# Fitting a helical minibinder to a VOC family protein

A methionine on a short target helix stood at the centre of this site, touched by several binder side chains and flanked by glutamates and a β-sheet. The target was a VOC family protein from Aerococcaceae, and the binder was a 73-residue minibinder.

Target sequence: MKVIPYLNFAHSKEVLDFYAKLGAEDIHILYGTEEMYAEVPAEQRPADPSEFVMNASFTIFGNFIYLSDSWGNQAVDHDGSNLCFAFDQDDADEVDKVKAFFENAIANGCEVLMPLSPTEWSNIFGMFKDPYGITWMFNGE

Starting binder: PSPEERKEQYKQFARFMHEQVREYRENNPGATAQDLMDLPQMMTLAFLEFVRDGADDIDAFLAKLGAKVRRLQ

The predicted pose of the binder on its target:
Amino acid sequence: MKVIPYLNFAHSKEVLDFYAKLGAEDIHILYGTEEMYAEVPAEQRPADPSEFVMNASFTIFGNFIYLSDSWGNQAVDHDGSNLCFAFDQDDADEVDKVKAFFENAIANGCEVLMPLSPTEWSNIFGMFKDPYGITWMFNGE
Amino acid sequence: PSPEERKEQYKQFARFMHEQVREYRENNPGATAQDLMDLPQMMTLAFLEFVRDGADDIDAFLAKLGAKVRRLQ
Repeated sequence: MKVIPYLNFAHSKEVLDFYAKLGAEDIHILYGTEEMYAEVPAEQRPADPSEFVMNASFTIFGNFIYLSDSWGNQAVDHDGSNLCFAFDQDDADEVDKVKAFFENAIANGCEVLMPLSPTEWSNIFGMFKDPYGITWMFNGE
Repeated sequence: PSPEERKEQYKQFARFMHEQVREYRENNPGATAQDLMDLPQMMTLAFLEFVRDGADDIDAFLAKLGAKVRRLQ
């Protein structure tokens, strides 16, 4: 058994384009079609099915994350939603990858909440918030 | 499979999904709007995993998926 974060966004295509800039890999996107919604009440169908992200998957550091558009493309409040990546703080290659990822995320418009720095529990801990409301945490262990 | 083969498989899947949702609605007159919205999501997630896993036997996949949907009736 495994856990896969499943996130909803009003407009997941632009979120996926953004996560690709952060280094997301293995991106698969399934868009809607008119046939898929034929039995759904018209007022609950996407306005443009071919632009509606039914499901998508990608990986970050080899971990799967799923996305889909929210029904009606409604805005989703992600306050309190965090992705925490635990890494080996004694593995120089992992540390370098986390630092590069963090720096690249900030260069692409993420907001620093806590710069990568020592804490009472970790030699390397940091947090940033992406433009779509997800908080990303990195905890050296 | 090639990107073109995956596109054709997805078209086949979409037609199959429409048939399954229609049959579900006909056999379940109490189905809510939420039930009808959830079925495309569930079935499309299964297809995403089929693609992700590199599977290619679309007919076996659709047969298995159809059996799962019929269990909801």

The binder's first helix covered that methionine, Met36, and reached target Glu39, while its second helix lay across the sheet. All structures and binding outcomes here came from computation rather than experiment. Each mutant was made from, and compared with, the best design so far, called the template.

## 1. Pro40Met

Pro40Met greatly increased predicted affinity. In the second helix, proline had only grazed target Met36 and Met54, whereas methionine packed against both and against target Tyr37. Its long, flexible side chain probably filled a hydrophobic space that proline left open. This mutant became the template.

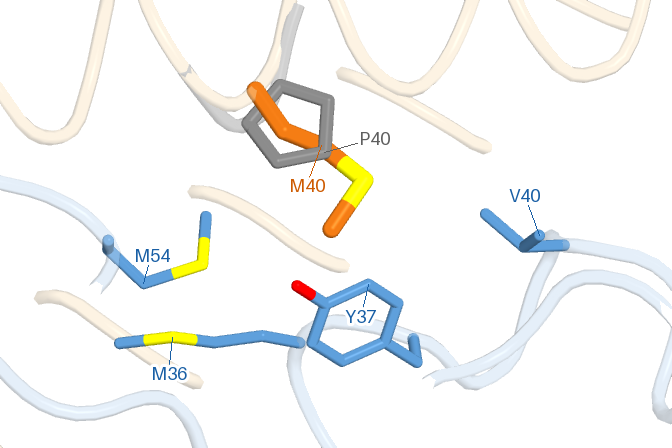
Pro40Met, with the old side chain gray, the new one orange, and target Met36, Tyr37, Val40 and Met54 blue. Throughout, dashed lines are the polar contacts of just the one model drawn; only those that persist from model to model count as bonds in the text.

## 2. Gln41Val

With Gln41Val, the binder was predicted to bind far more weakly. The second-helix glutamine had hydrogen-bonded to target Tyr6 and Ser68 and rested against Trp71. No reliable complex emerged, plausibly because valine's short, nonpolar side chain could replace neither bond.

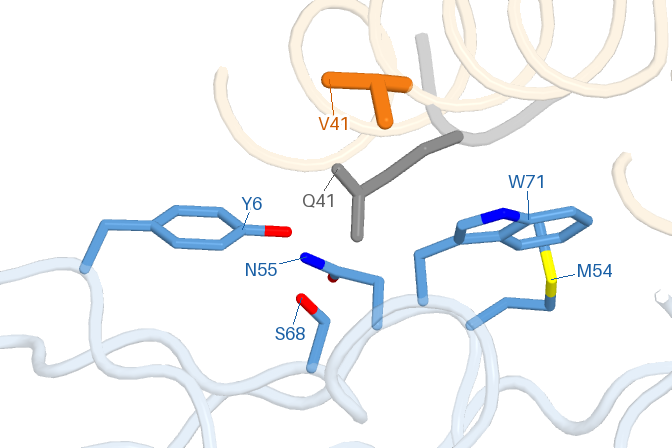
Gln41Val near target Tyr6, Ser68 and Trp71.

## 3. His18Met, Arg25Lys and Met40Ala

Together, His18Met, Arg25Lys and Met40Ala sharply reduced predicted binding. Binder His18 and Arg25 had held target Glu39 from the first helix, and binder Met40 had supplied hydrophobic packing. Both regions may have suffered, but the mutant's placement was too uncertain to tell.

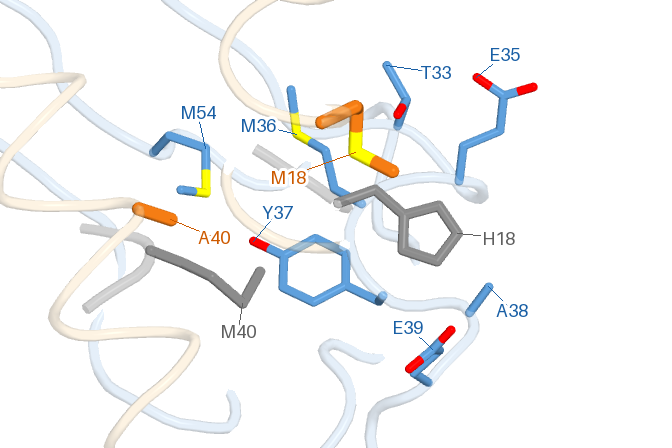
His18Met and Met40Ala near target Glu35, Met36, Glu39 and Met54.

## 4. Gln34Val, Met40Asp and Arg52Ile

Predicted affinity fell steeply with Gln34Val, Met40Asp and Arg52Ile. Along the second helix, Gln34 had brushed target Trp71, while Arg52 had touched target His28 and Phe64 and hydrogen-bonded to Tyr66. The mutant could not be placed reliably. Burying aspartate's charge at position 40 was one possible cause.

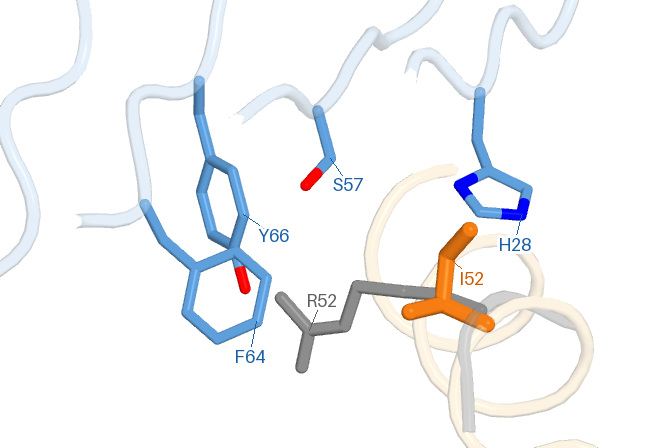
Arg52Ile, laid onto the template's pose, near target His28, Phe64 and Tyr66.

## 5. His18Tyr, Arg25Asn and Thr44Phe

The mutant carrying His18Tyr, Arg25Asn and Thr44Phe was predicted to bind much more weakly. Binder Thr44 had sat against target Leu30 and Met54, hydrogen-bonding to Asn55. Phenylalanine may have crowded the sheet, or the other edits may have released target Glu39; no dependable structure settled the matter.

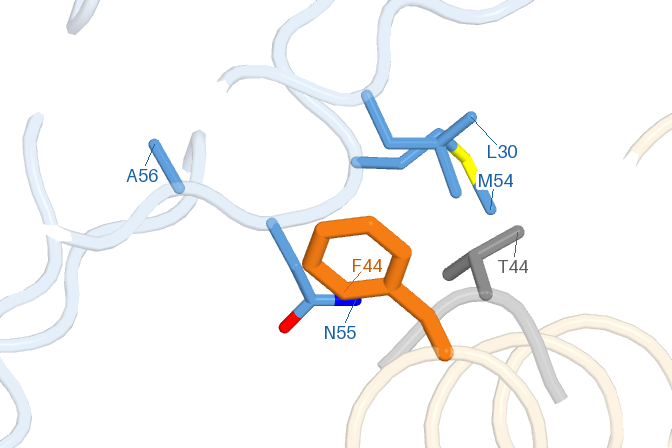
Thr44Phe beside target Leu30, Met54 and Asn55.

## 6. His18Arg

His18Arg improved predicted binding. Histidine had hydrogen-bonded to target Glu39; arginine formed salt bridges with both Glu35 and Glu39 and still packed against Ala38. Binder Arg25 lost its own salt bridge but gained contact with target Pro41. A long, positive side chain apparently suited this acidic patch, and the edit was kept.

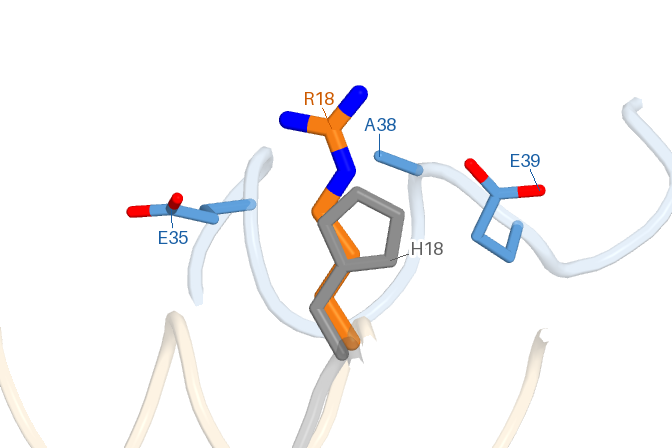
His18Arg beside target Glu35, Ala38 and Glu39.

## 7. Ala14His, Val51Thr and Arg52Trp

Combining Ala14His, Val51Thr and Arg52Trp greatly decreased predicted affinity. Binder Ala14 had nestled against target Met36, Val51 had skimmed target His28, and Arg52 had bonded to target Tyr66. The new rings may have been hard to accommodate, although no trustworthy complex was available to show it.

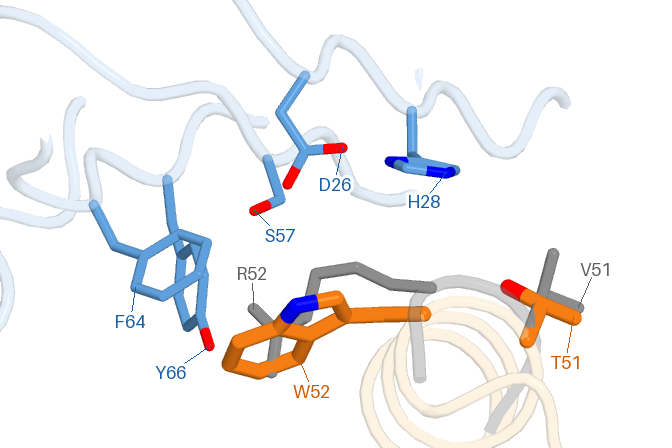
Arg52Trp and Val51Thr, laid onto the template's pose, near target His28, Phe64 and Tyr66.

## 8. Val21Glu

After Val21Glu, predicted binding was far weaker. This first-helix valine had packed against target Glu39, so the edit probably brought two negative charges together. Repulsion remained an inference, since the mutant's position on the target was uncertain.

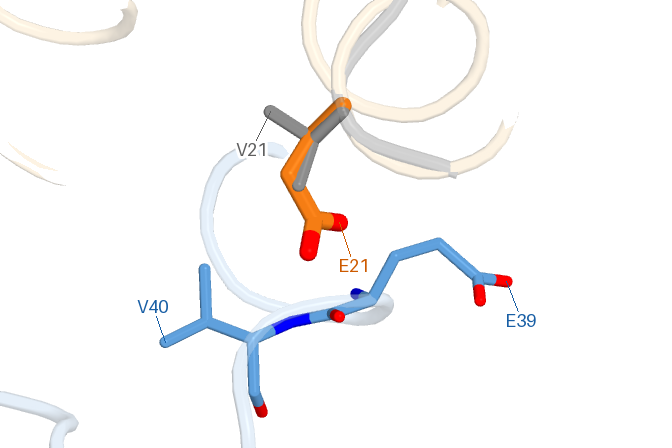
Val21Glu, laid onto the template's pose, beside target Glu39 and Val40.

## 9. Lys11Met, Arg25Thr and Arg52Met

Lys11Met, Arg25Thr and Arg52Met left predicted binding essentially unchanged. Position 11 made little contact before or after, and Thr25 gave up arginine's contacts with target Glu39 and Pro41. Binder Met52 still touched target His28 and Phe64 and added Ser57, but positions 49 and 52 lost their hydrogen bonds to target Tyr66. New packing may have offset the losses. The template was retained.

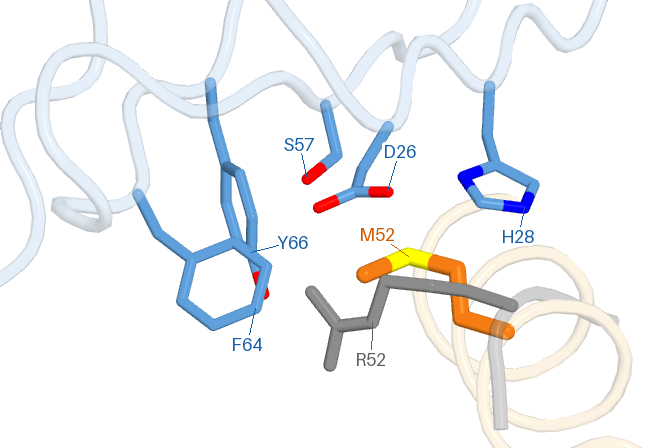
Arg52Met among target His28, Ser57, Phe64 and Tyr66.

## 10. Met17Trp, Leu48Thr and Arg52Phe

With Met17Trp, Leu48Thr and Arg52Phe, predicted affinity decreased sharply. Binder Trp17 kept contact with target Met36 and reached Met54, but binder Met40 lost its packing against target Met36 and Tyr37, perhaps displaced by the indole. Binder Thr48 traded contact with target Ala56 for a hydrogen bond to Asn55, and binder Phe52 touched target Tyr66 without arginine's hydrogen bond.

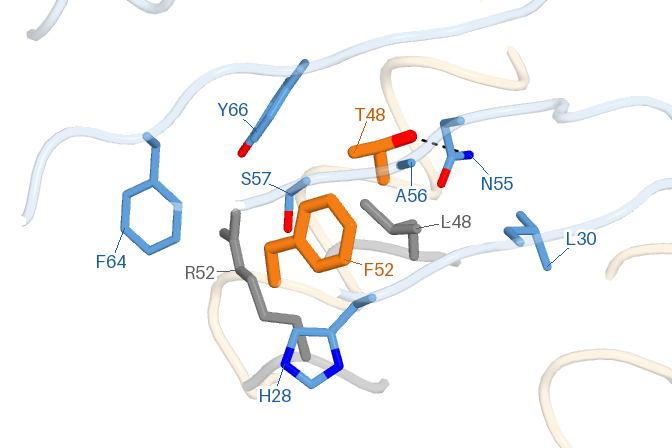
Arg52Phe and Leu48Thr near target His28, Asn55, Ala56 and Tyr66.

## 11. Thr44Gly

The Thr44Gly mutant was predicted to bind more tightly and became the template. Glycine only skimmed target Leu30 and Asn55, surrendering threonine's packing and hydrogen bond, so the local contacts did not explain the gain. Binder Met17, however, now reached target Met54, suggesting that removing a side chain let the helices settle closer.

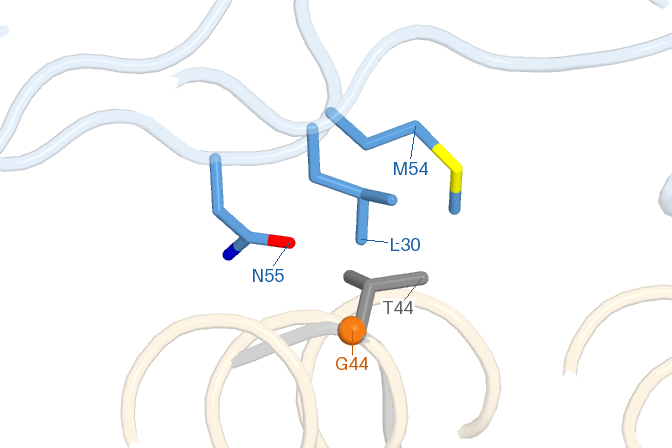
Thr44Gly opposite target Leu30, Met54 and Asn55.

## 12. Ala14Met

Ala14Met strongly reduced predicted binding. Methionine kept alanine's contact with target Met36 and added Leu30, but binder Phe13 lost target Met36, Arg15 lost target Glu35, and Arg18 lost its salt bridge to target Glu39. The extra bulk probably levered the first helix out of place.

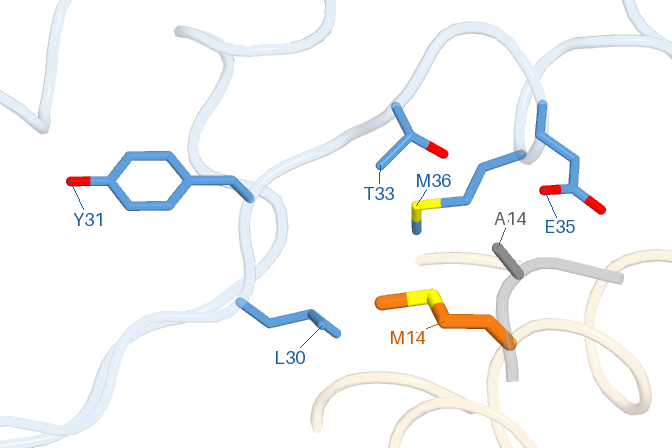
Ala14Met near target Leu30, Glu35 and Met36.

## 13. Met40Val

Predicted affinity decreased with Met40Val. Methionine had touched target Met36, Tyr37, Val40 and Met54, of which valine retained only Tyr37. Hydrophobic character alone seemed insufficient without the length to span this space.

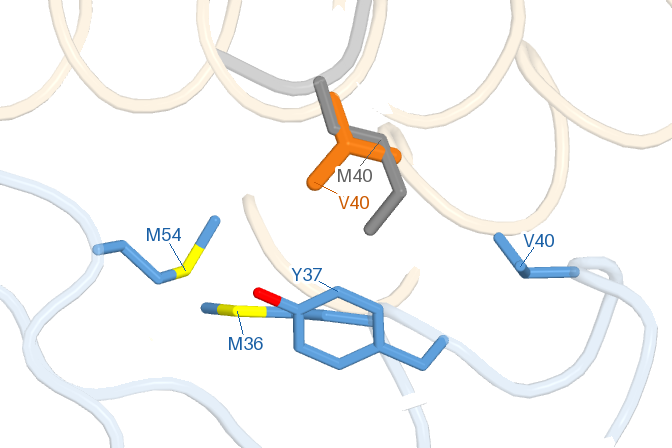
Met40Val among target Met36, Tyr37, Val40 and Met54.

## 14. Met17Trp, Arg18His and Gly44His

Met17Trp, Arg18His and Gly44His gave a mutant predicted to bind far more weakly. The edits enlarged a residue lying against target Met36 and Met54, removed the arginine paired with target Glu39, and put a ring close to the sheet. Any could have contributed, and no convincing bound arrangement was found.

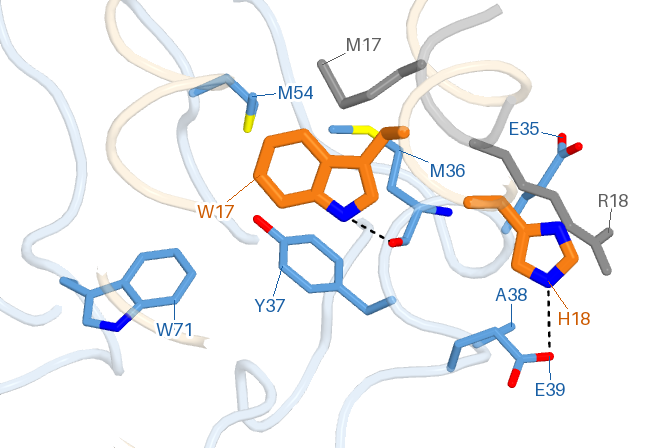
Arg18His and Met17Trp near target Glu35, Met36, Glu39 and Met54.

## 15. Tyr10Phe, Met37Phe and Asp38Gln

Together, Tyr10Phe, Met37Phe and Asp38Gln increased predicted affinity. Binder Phe10 lost tyrosine's hydrogen bond to the backbone of target Tyr31 but kept Leu30 and Met36 and added Thr33. Binder Phe37 stayed against target Trp71 while exchanging Tyr37 for Phe52 and Ser70. Position 38 made no lasting contact either way. Better aromatic packing was a plausible cause, though no edit was tested alone. All three entered the template.

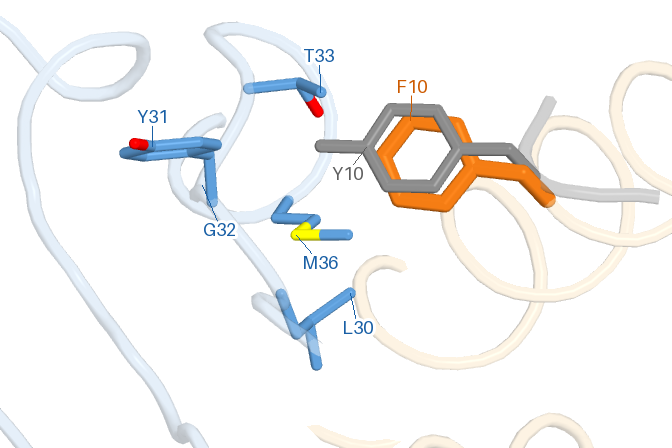
Tyr10Phe beside target Leu30, Tyr31, Thr33 and Met36.

## 16. Met40Gln, Leu45Phe and Leu48Ile

Predicted binding was greatly reduced by Met40Gln, Leu45Phe and Leu48Ile. Glutamine hydrogen-bonded to the backbone of target Met36 but packed only against Tyr37. Binder Phe45 gained target Tyr6, and Ile48 exchanged target Ala56 for Leu30, while hydrogen bonds to target Asn55, Ser57 and Tyr66 disappeared. Polarity at position 40 and a poorer fit along the sheet may both have mattered.

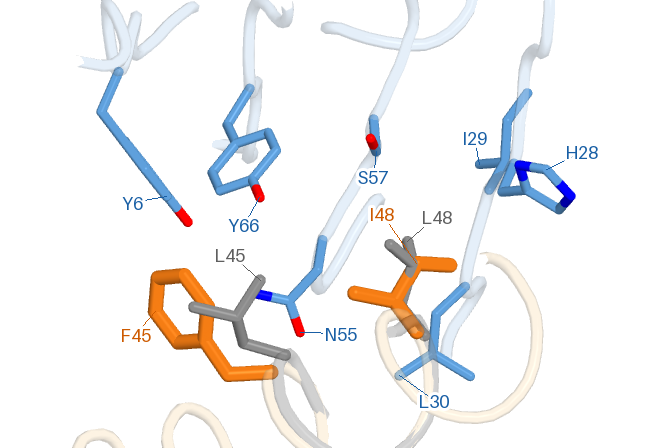
Leu48Ile and Leu45Phe near target Tyr6, Leu30, Asn55 and Tyr66.

## 17. Arg25Ala

With Arg25Ala, the binder was predicted to bind more weakly. Arginine had hydrogen-bonded to the backbone of target Glu39 and leaned on Pro41. Alanine reached neither, and binder Met40 lost contact with target Val40. Threonine had shed the same arginine contacts in mutant 9, where the accompanying edits may have compensated.

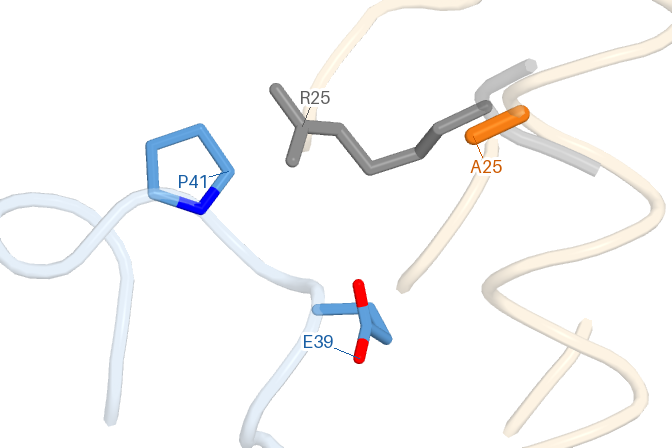
Arg25Ala near target Glu39 and Pro41.

## What this target wants from a binder

The best design was mutant 15, which carried Tyr10Phe, His18Arg, Met37Phe, Asp38Gln, Pro40Met and Thr44Gly. It had a confidently modelled interface and was predicted to bind far more tightly than the starting binder.

Final sequence: PSPEERKEQFKQFARFMREQVREYRENNPGATAQDLFQLMQMMGLAFLEFVRDGADDIDAFLAKLGAKVRRLQ

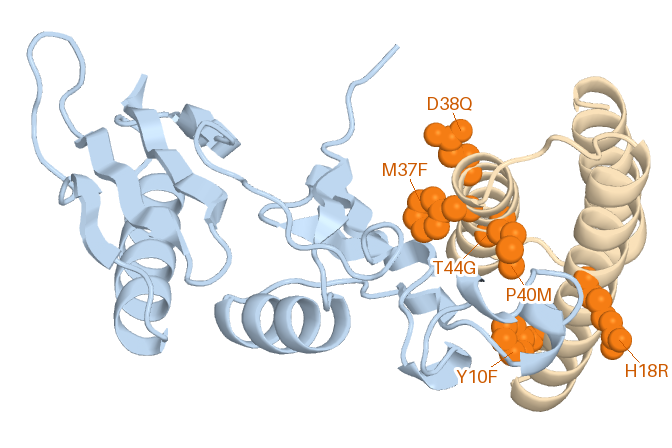
The final complex, with the target pale blue, the binder pale orange, and side chains that differ from the start as orange spheres.

The predictions favored a hydrophobic enclosure around target Met36, built from binder Phe10, Phe13, a small Ala14, Met17 and especially the long Met40. Beside it, the target's acidic helix was best served by arginine at binder positions 18 and 25, with an uncharged Val21 between them. In the binder's second helix, the favored arrangement placed Phe37 against target Trp71, a hydrogen-bonding glutamine at 41 and glycine at 44. Binder Leu45 and Leu48 covered the sheet, and Glu49 and Arg52 bonded to target Tyr66, although methionine at 52 was tolerated in one combination.

Single edits argued against bulk at position 14, negative charge at 21, shortening at 25 or 40, and a short nonpolar residue at 41. Polar residues at 40 and rings at 17, 44 or 52 were also disfavored, but less certainly, because they appeared only alongside other edits.